# A nanobody against the peptide chaperone PqqD

A site assembled from helices, strands and loops asks a binder to solve several chemical problems at once. Here, exposed leucine, valine and methionine side chains lie among arginines, a histidine and backbone groups available for hydrogen bonding. The target was the pyrroloquinoline quinone biosynthesis peptide chaperone PqqD from a Vulcanimicrobiota bacterium, possibly as a single domain, and the binder was a nanobody of 116 residues.

Target sequence: MTAPSRPQLGKGVKLRHDRDGGVMLLVPEGALVLNPPAAMALGLVDGKRTLSEIVDAVVERFDVAPDRAADDIGTLLDRLAERGFILPAANEAS

Starting nanobody: EVQLVESGGGLVQAGGSLRLSCAASGSIDDALFVGWYRQAPGKQRVVVASIIGYGTTEYSNSVKGRFTISRDNAKNTVYLQMNSLKPEDTAVYYCWLFYSGGREYWGQGTQVTVSS

Predicted starting complex, target first:
Amino acid sequence: MTAPSRPQLGKGVKLRHDRDGGVMLLVPEGALVLNPPAAMALGLVDGKRTLSEIVDAVVERFDVAPDRAADDIGTLLDRLAERGFILPAANEAS
Amino acid sequence: EVQLVESGGGLVQAGGSLRLSCAASGSIDDALFVGWYRQAPGKQRVVVASIIGYGTTEYSNSVKGRFTISRDNAKNTVYLQMNSLKPEDTAVYYCWLFYSGGREYWGQGTQVTVSS
């Protein structure tokens, strides 16, 4: 588990949608097109929620299997954290 | 802060139609999701329909083919067209907007009652 316990988005990382109807994560290197559960999960990355809380919220709002959601969201957040696009909350850096 | 006001609910016979509206006090252009949820008496609030961005719509299995969600960004309004209504559709329907940074807003709800 390489992602922080209460992740937040790094500098220059934003969620945006475009006129063609998708949601993207904008990063310094480009843009990642996101499926709906991923887009919501990243929208909940606010430095205040744990991975478990993010997964629970996505499961509550989408008809997805909880273990599938936990695996997919966890993998996504781990990969983004490895690239510095997700950072720990400030109060967790002690 | 965005305030949401639902309208269009009411009493309708089974097989009938209703169109719900959700007027937002501010821009919905940047909302990552817009959606409708419903809560029947004694049950949990559950998703009915949602739009990610402007393009991809999702529907619960119980409403597919009968309900249509849409958004009108120029009017800051979200709609739910409900056709072929059934008594099990009886619920309070809530409008939902979700923005990045975990900012989400819910309306107060509008009652839909479908009689047999």
């Amino acid at each position: 588990m390489t992602a922080p316990s209460r992740p937040q988005l790094g500098k220059g990382v934003k969620l945006r949608h475009d006129r063609d109807g998708g949601v993207m994560l904008l990063v310094p290197e480009g843009a990642l097109v996101l499926n709906p559960p991923a887009a919501m999960a990243l929208g909940l990355v606010d430095g205040k929620r744990t991975l478990s809380e993010i997964v629970d919220a996505v499961v509550e709002r989408f008809d997805v299997a909880p273990d599938r959601a936990a695996d997919d969201i966890g993998t996504l957040l781990d990969r983004l954290a490895e690239r510095g696009f997700i950072l720990p909350a400030a109060n967790e850096a002690s | 802060e965005v305030q949401l006001v639902e309208s269009g609910g009411g009493l309708v016979q089974a097989g009938g139609s209703l169109r719900l509206s959700c007027a937002a006090s501010g821009s919905i252009d940047d909302a990552l999701f817009v959606g409708w949820y419903r809560q029947a008496p004694g049950k949990q609030r559950v998703v009915v329909a949602s739009i990610i961005g402007y393009g991809t719509t999702e529907y619960s299995n119980s409403v597919k083919g009968r309900f249509t969600i849409s958004r009108d960004n120029a009017k800051n309004t979200v709609y739910l067209q409900m056709n072929s209504l059934k008594p099990e559709d009886t619920a309070v329907y809530y409008c939902w907007l979700f923005y990045s940074g975990g900012r989400e807003y819910w309306g107060q709800g509008t009652q839909v009652t479908v009689s047999s």

All structures and outcomes were computed rather than measured, with the effect of each change inferred from a prediction of the complex. Residues were numbered sequentially along each chain, without an antibody numbering scheme. Each variant was built on, and compared with, the current lead, which at first was the starting nanobody.

## CDR1 and its neighbouring loops

The first variant combined F33Y, G55W and G102Y. Binder Phe33 had rested on target Pro36, Ala39, Met40 and Phe62, while binder Gly55 grazed target Gly21 and binder Gly102 shared a backbone hydrogen bond with target Gly43. Predicted binding was reduced, and no reliable pose emerged. A hydroxyl in a nonpolar patch or a large ring in place of either glycine could have been responsible.

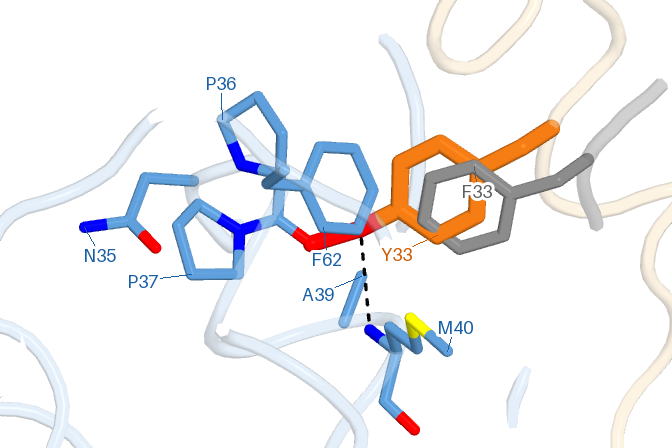
F33Y near target Pro36, Ala39, Met40 and Phe62, with the old side chain gray, the new one orange and target residues blue. These views use one predicted model apiece and draw its polar contacts as dashes; the text follows the consensus of the predictions, so the two can differ.

F33Y was next paired with G102N, again altering the binder's ring on the target helix and its glycine bonded to target Gly43. This variant also underperformed in silico, with an uncertain placement. The shared tyrosine was a plausible cause, but both variants also lost Gly102, so the two effects could not be separated.

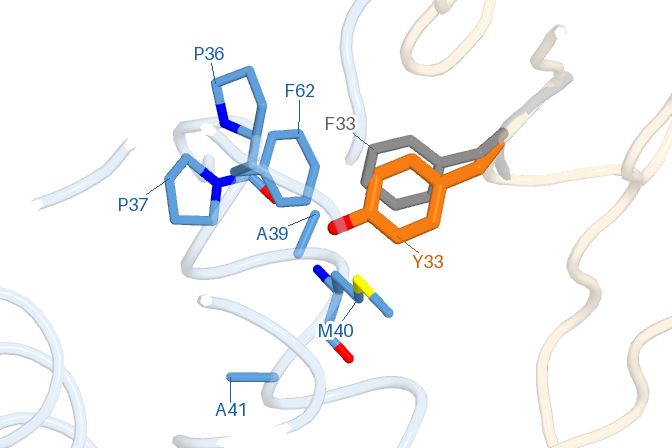
F33Y, overlaid on the earlier pose, beside target Pro36, Ala39, Met40 and Phe62.

L32Y replaced a binder leucine that lay against Leu15 and Val23 on the target's strands. It was predicted to be damaging, and the complex could not be modelled with confidence. A rigid aromatic ring probably fitted these two aliphatic side chains less well than leucine did.

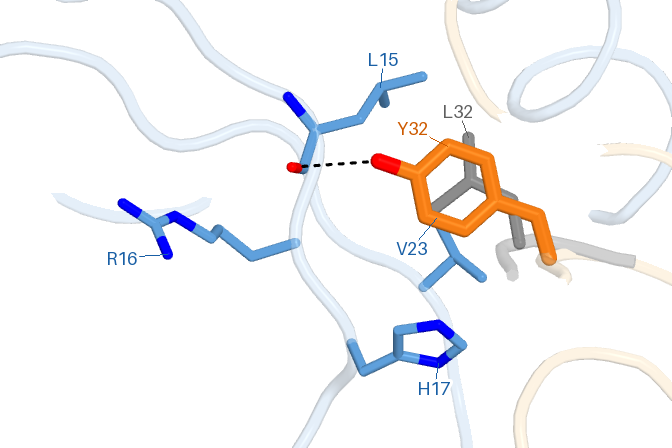
L32Y beside target Leu15, Arg16, His17 and Val23.

D29S, G53T and Y54S were introduced together. In the binder, Asp29 had made a backbone hydrogen bond to target His17, Tyr54 had leaned on that histidine, and Gly53 had skirted it and target residues 21 to 23. The variant was expected to be a weaker binder. Without a dependable pose, crowding by the threonine and loss of cover over His17 remained conjectures.

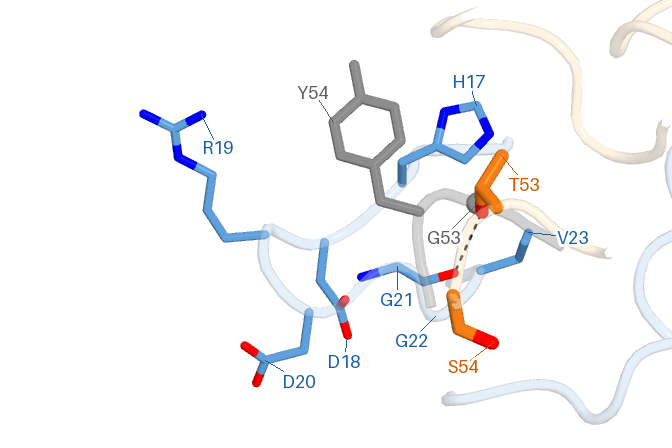
Y54S and G53T along the target segment from His17 to Val23.

## CDR2 and the target's strands

I52F enlarged a binder residue that touched target Val23 and Pro36. It was expected to enhance affinity by a large margin, and the variant became the current lead. Phe52 kept both contacts and reached target Asn35 and Ala39, while binder Trp96 gained contact with target Met40. The ring apparently filled space between strand and helix that isoleucine had left open.

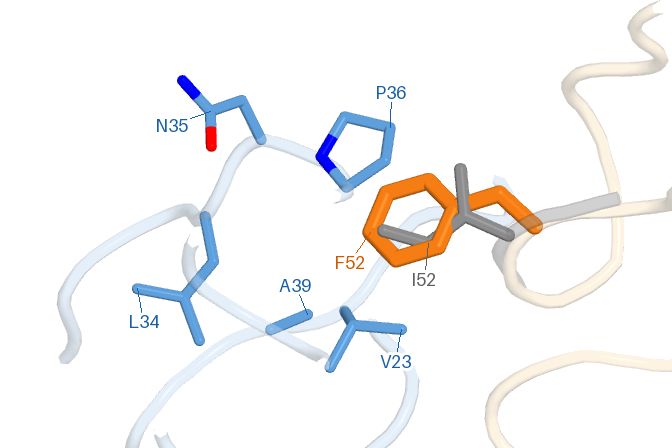
I52F among target Val23, Asn35, Pro36 and Ala39.

Y54E, E58L and S100T were then combined. Binder Tyr54 lay on target His17 and Gly21, with a backbone hydrogen bond to the latter. Binder Glu58 had no steady partner, and Ser100 touched target Leu15. Predicted binding was reduced. Glu54 added a hydrogen bond to His17 and Leu58 reached target Pro36, but Thr100 only brushed target Leu15 and Gly43, and binder Trp96 lost target Met40. The looser CDR3 packing may have outweighed the additions.

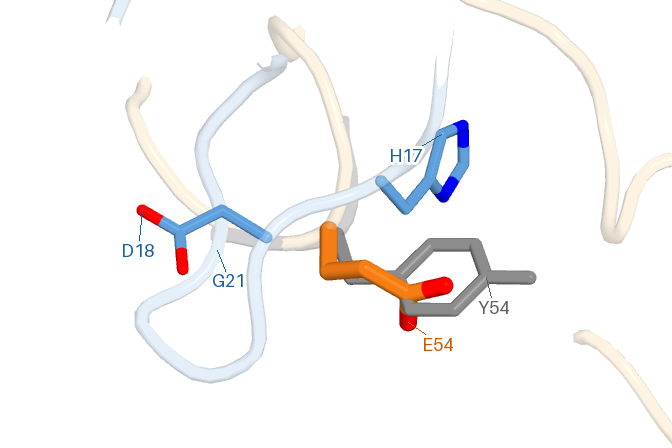
Y54E beside target His17, Asp18 and Gly21.

Y54L, on its own, exchanged the binder's ring over target His17 and Gly21 for an aliphatic side chain. Predicted binding was essentially unchanged, so the current lead was retained. Leu54 preserved both contacts and the backbone hydrogen bond to Gly21, suggesting that neither the ring nor its hydroxyl was needed.

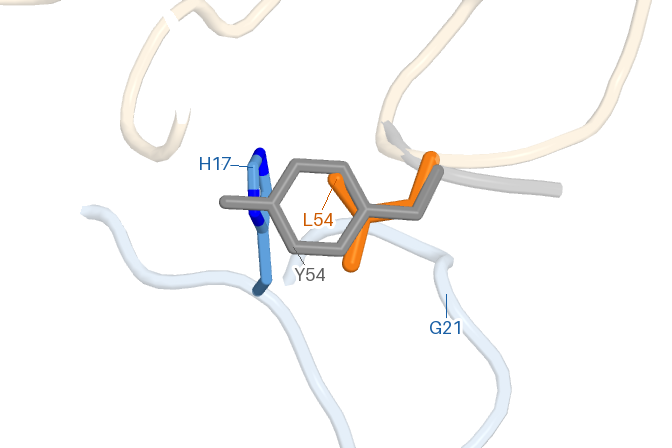
Y54L next to target His17 and Gly21.

## CDR3 and the flanking loops

S100I placed a larger, nonpolar side chain where the binder's serine met target Leu15. The replacement was expected to reduce affinity sharply, and the model found no convincing pose. Although a neighbouring leucine might seem to invite hydrophobic packing, isoleucine branches at its β-carbon, which could have crowded the contact or strained the loop.

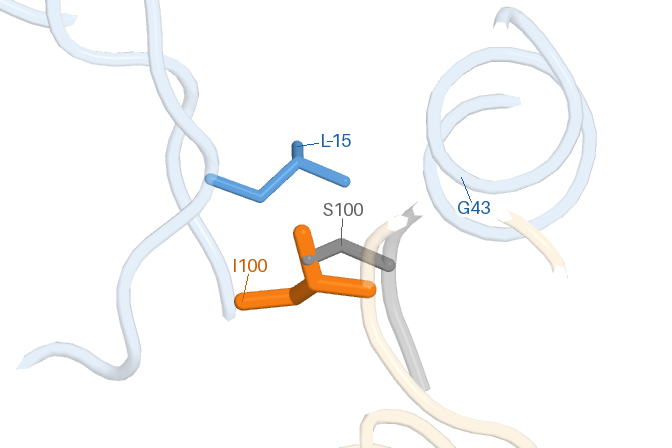
S100I near target Leu15 and Gly43.

D30S and G101L altered binder Asp30, which only grazed target His17, and binder Gly101, which was hydrogen-bonded backbone to backbone with target Gly43. The pair was predicted to be severely damaging and left the binding mode unresolved. Glycine permits close approaches and backbone angles that leucine does not, making G101L the likelier cause, although it was not tested alone.

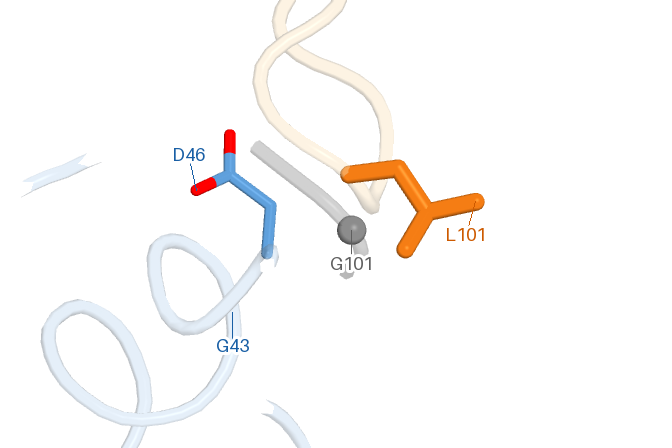
G101L near target Gly43 and Asp46.

Y54T put a small, polar side chain in place of the binder tyrosine covering target His17 and Gly21. It was predicted to be tolerated, with no clear gain, and was not carried forward. Thr54 no longer packed against Gly21 but kept the His17 contact and the backbone hydrogen bond, which may have mattered more than side-chain size.

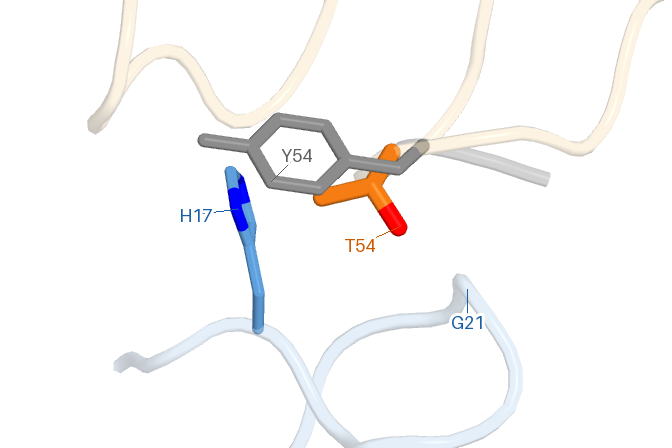
Y54T beside target His17 and Gly21.

L32W and F98D changed two hydrophobic binder residues: Leu32, on target Leu15 and Val23, and Phe98, on target Met40, Gly43 and Leu44. This variant underperformed badly in silico and had no trustworthy pose. Tryptophan may have been too bulky for the strand contact, and aspartate would be costly to bury against methionine and leucine. Either could have sufficed.

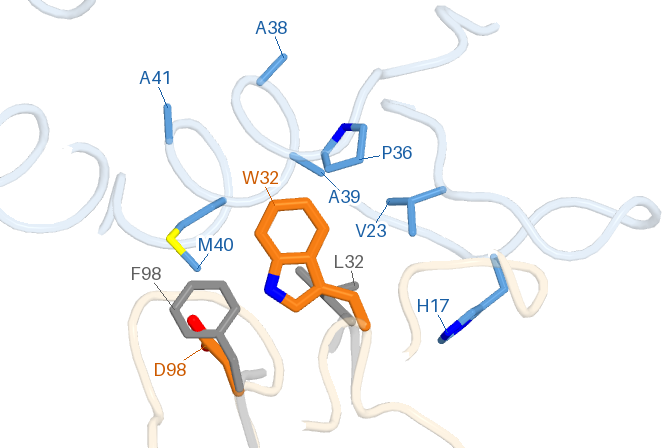
L32W and F98D, overlaid on the earlier pose, with target His17, Val23, Pro36, Ala39 and Met40.

Y54L returned alongside F98L, replacing the binder's rings on target His17 and Gly21 and on target Met40, Gly43 and Leu44. The variant was expected to be a stronger binder and became the current lead, with both replacements. Leu54 kept its predecessor's contacts, and Leu98 held Met40 and Leu44 while leaving Gly43. Because Y54L alone had been neutral, the gain probably came from F98L, perhaps through an easier fit of the smaller side chain against the helix.

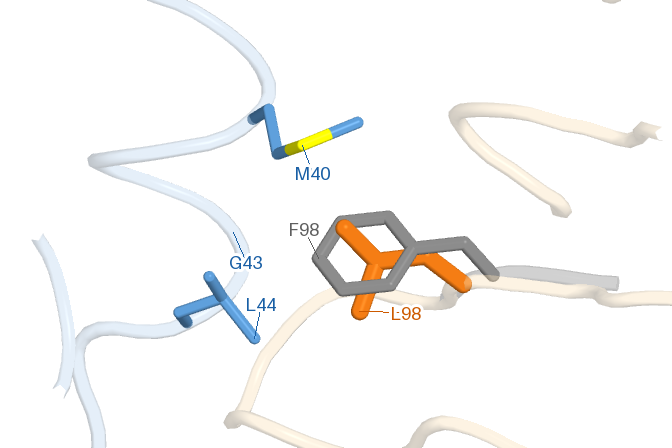
F98L against target Met40, Gly43 and Leu44.

## The loops around target Leu15, His17 and Val23

F52E was combined with S100V. Binder Phe52 had spanned target Gly22, Val23, Asn35, Pro36 and Ala39, and binder Ser100 had touched target Leu15. Predicted binding was greatly reduced. Glu52 reached only Val23 and Pro36, while Val100 stayed on Leu15. Binder Leu98 gained contact with target Gly43, but backbone hydrogen bonds from binder Ala31 to target His17 and from binder Gly101 to Gly43 were lost. A charge on a largely nonpolar surface and another β-branched residue at position 100 may both have contributed.

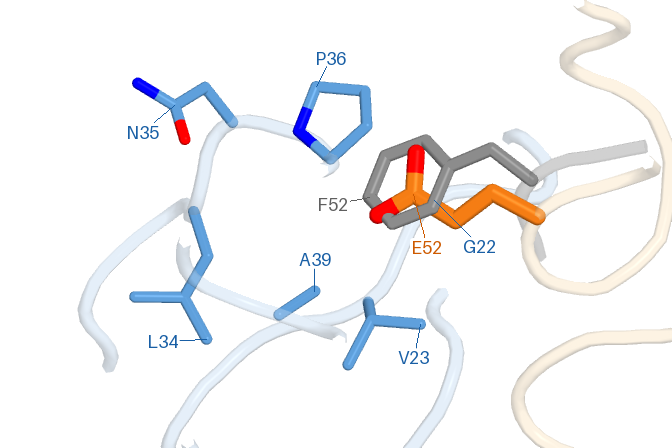
F52E among target Gly22, Val23, Asn35, Pro36 and Ala39.

D30S, A31H and F52Y were made together. Binder Asp30 had lightly touched target His17, Ala31 had bonded to it through the backbone, and Phe52 had bridged the target's strand and helix. The combination was expected to reduce affinity substantially. The nanobody adopted a different pose, in which Ser30 and His31 had no steady contacts and Tyr52 lay on target Glu29, Arg83 and Phe85, hydrogen-bonding to Arg83. The histidine or the added hydroxyl may have been hard to accommodate at the original site.

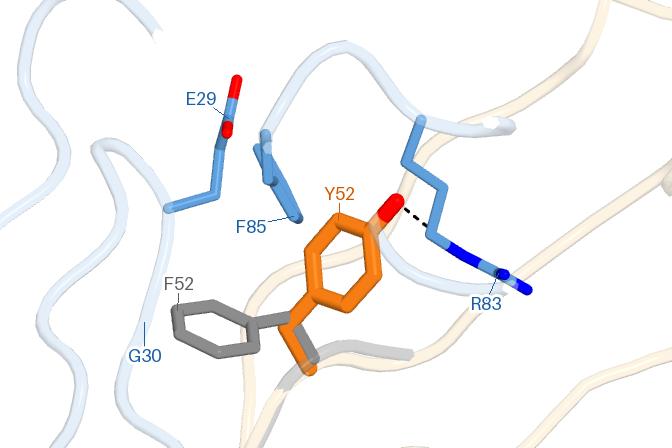
F52Y near target Glu29, Arg83 and Phe85, with the earlier binder overlaid on the variant's pose.

Another variant carried D30S, V34M and S100E. Binder Asp30 was at the edge of target His17, Val34 had no steady target contact, and Ser100 lay on target Leu15. It outperformed the current lead in silico and took its place, carrying all three replacements forward. Glu100 retained the Leu15 contact, hydrogen-bonded to that residue's backbone and formed a salt bridge with target Arg16. Binder Leu98 also touched target Gly43, whereas Ser30 and Met34 added no contacts. Glutamate, unbranched at its β-carbon and long enough to reach the arginine, offered the most plausible explanation, though its effect was not isolated.

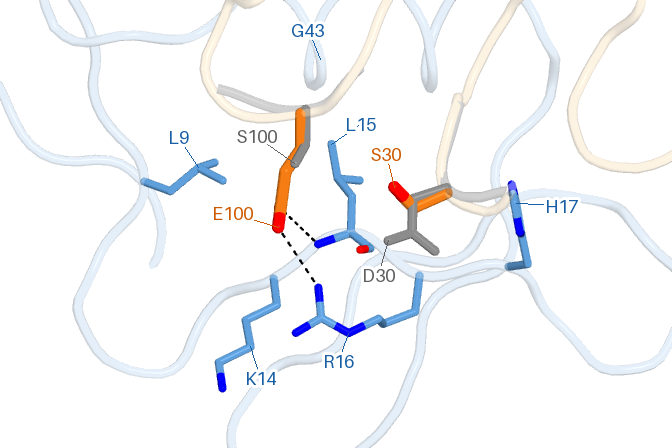
S100E and D30S with target Lys14, Leu15, Arg16 and His17.

## CDR1 between strand and helix

F33L shrank the binder residue resting on target Pro36, Ala39, Met40 and Phe62. The result was expected to be a weaker binder. Leu33 kept only Met40 and Phe62, and binder Tyr37 lost its hydrogen bond to the backbone of target Arg61, although binder Phe52 picked up contact with target Asn35. Leucine seemed too small to cover the whole patch.

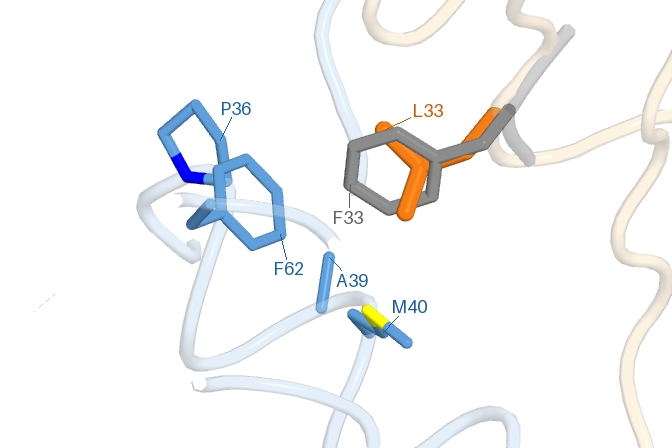
F33L facing target Pro36, Ala39, Met40 and Phe62.

L32F and E104G replaced the binder leucine on target Leu15 and Val23 and the binder glutamate that formed salt bridges with target Arg49 and Arg61. Predicted binding was markedly reduced, and no pose was well supported. Glycine necessarily gave up both salt bridges, while phenylalanine may have fitted as poorly as tyrosine apparently had at position 32.

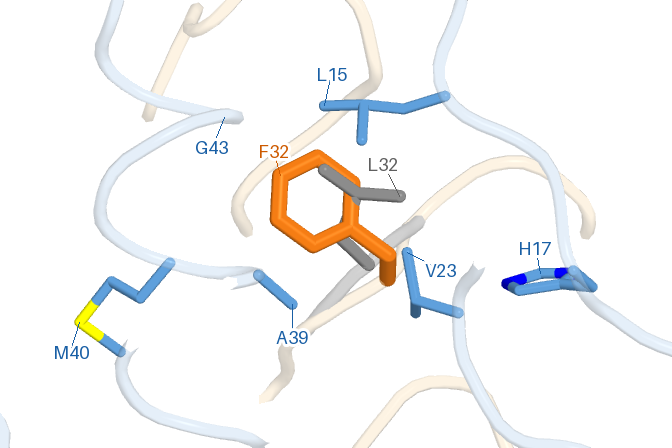
L32F, overlaid on the earlier pose, near target Leu15, His17 and Val23.

L32F, F33W and G53E enlarged three binder residues. Leu32 had contacted target Leu15 and Val23, Phe33 the patch around target Met40, and Gly53, only lightly, target His17, Gly21 and Val23. The set was predicted to be highly damaging, and the nanobody's position was again uncertain. Overfilling of a close-fitting interface was likely, but could not be assigned to any one replacement.

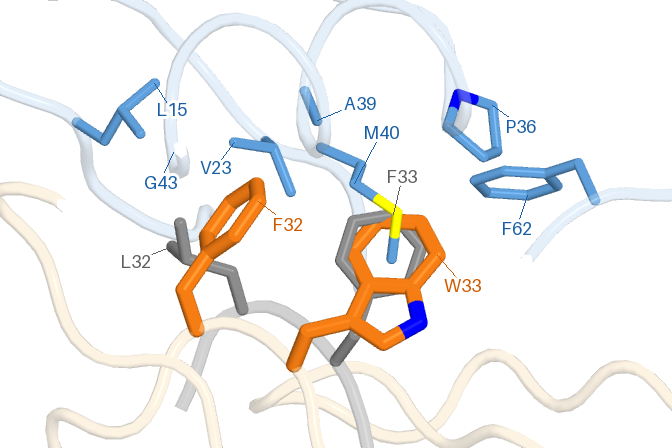
L32F and F33W with target Leu15, Val23, Pro36, Ala39, Met40 and Phe62.

## The resulting interface

The best design overall carried D30S, V34M, I52F, Y54L, F98L and S100E. Its interface was modelled with confidence, and its predicted binding was greatly improved over that of the starting nanobody.

Final nanobody: EVQLVESGGGLVQAGGSLRLSCAASGSIDSALFMGWYRQAPGKQRVVVASIFGLGTTEYSNSVKGRFTISRDNAKNTVYLQMNSLKPEDTAVYYCWLLYEGGREYWGQGTQVTVSS

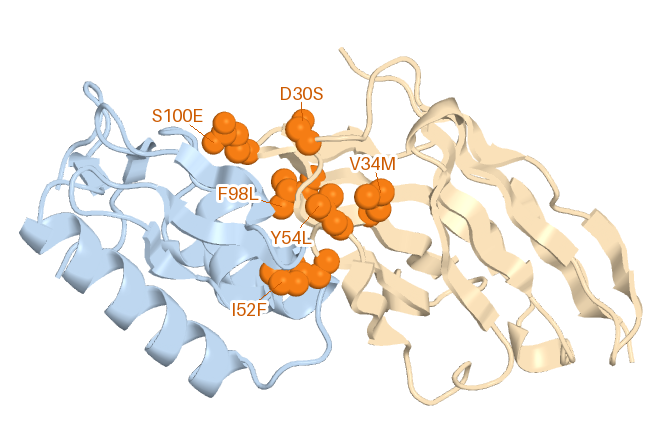
The final complex, with the target pale blue, the binder pale orange and side chains that differ from the start shown as orange spheres.

The predictions favored a hydrophobic core with carefully matched side chains. In the binder, this meant Leu32 on target Leu15 and Val23, Phe33 across the patch from target Pro36 to Met40 and Phe62, Phe52 between target Val23 and Pro36, and Leu98 on target Met40 and Leu44. Binder Tyr37 and Trp96, which were never varied, packed against target Arg61. Binder position 54 accepted tyrosine, leucine or threonine, each preserving the backbone bond to target Gly21.

Around that core, the favored design paired binder Glu100 with target Arg16, and binder Glu104 with target Arg49 and Arg61. It also kept binder Gly101 and Gly102, whose backbones bonded to target Gly43, and Gly53 beside the target's strands.

The predictions argued against aromatic rings at binder position 32, a smaller side chain at 33 and β-branching at 100. Charges at 52 or 98, tyrosine at 33 or 52, tryptophan at 33 and replacement of those three glycines also appeared unfavorable, although that evidence came only from variants with several replacements.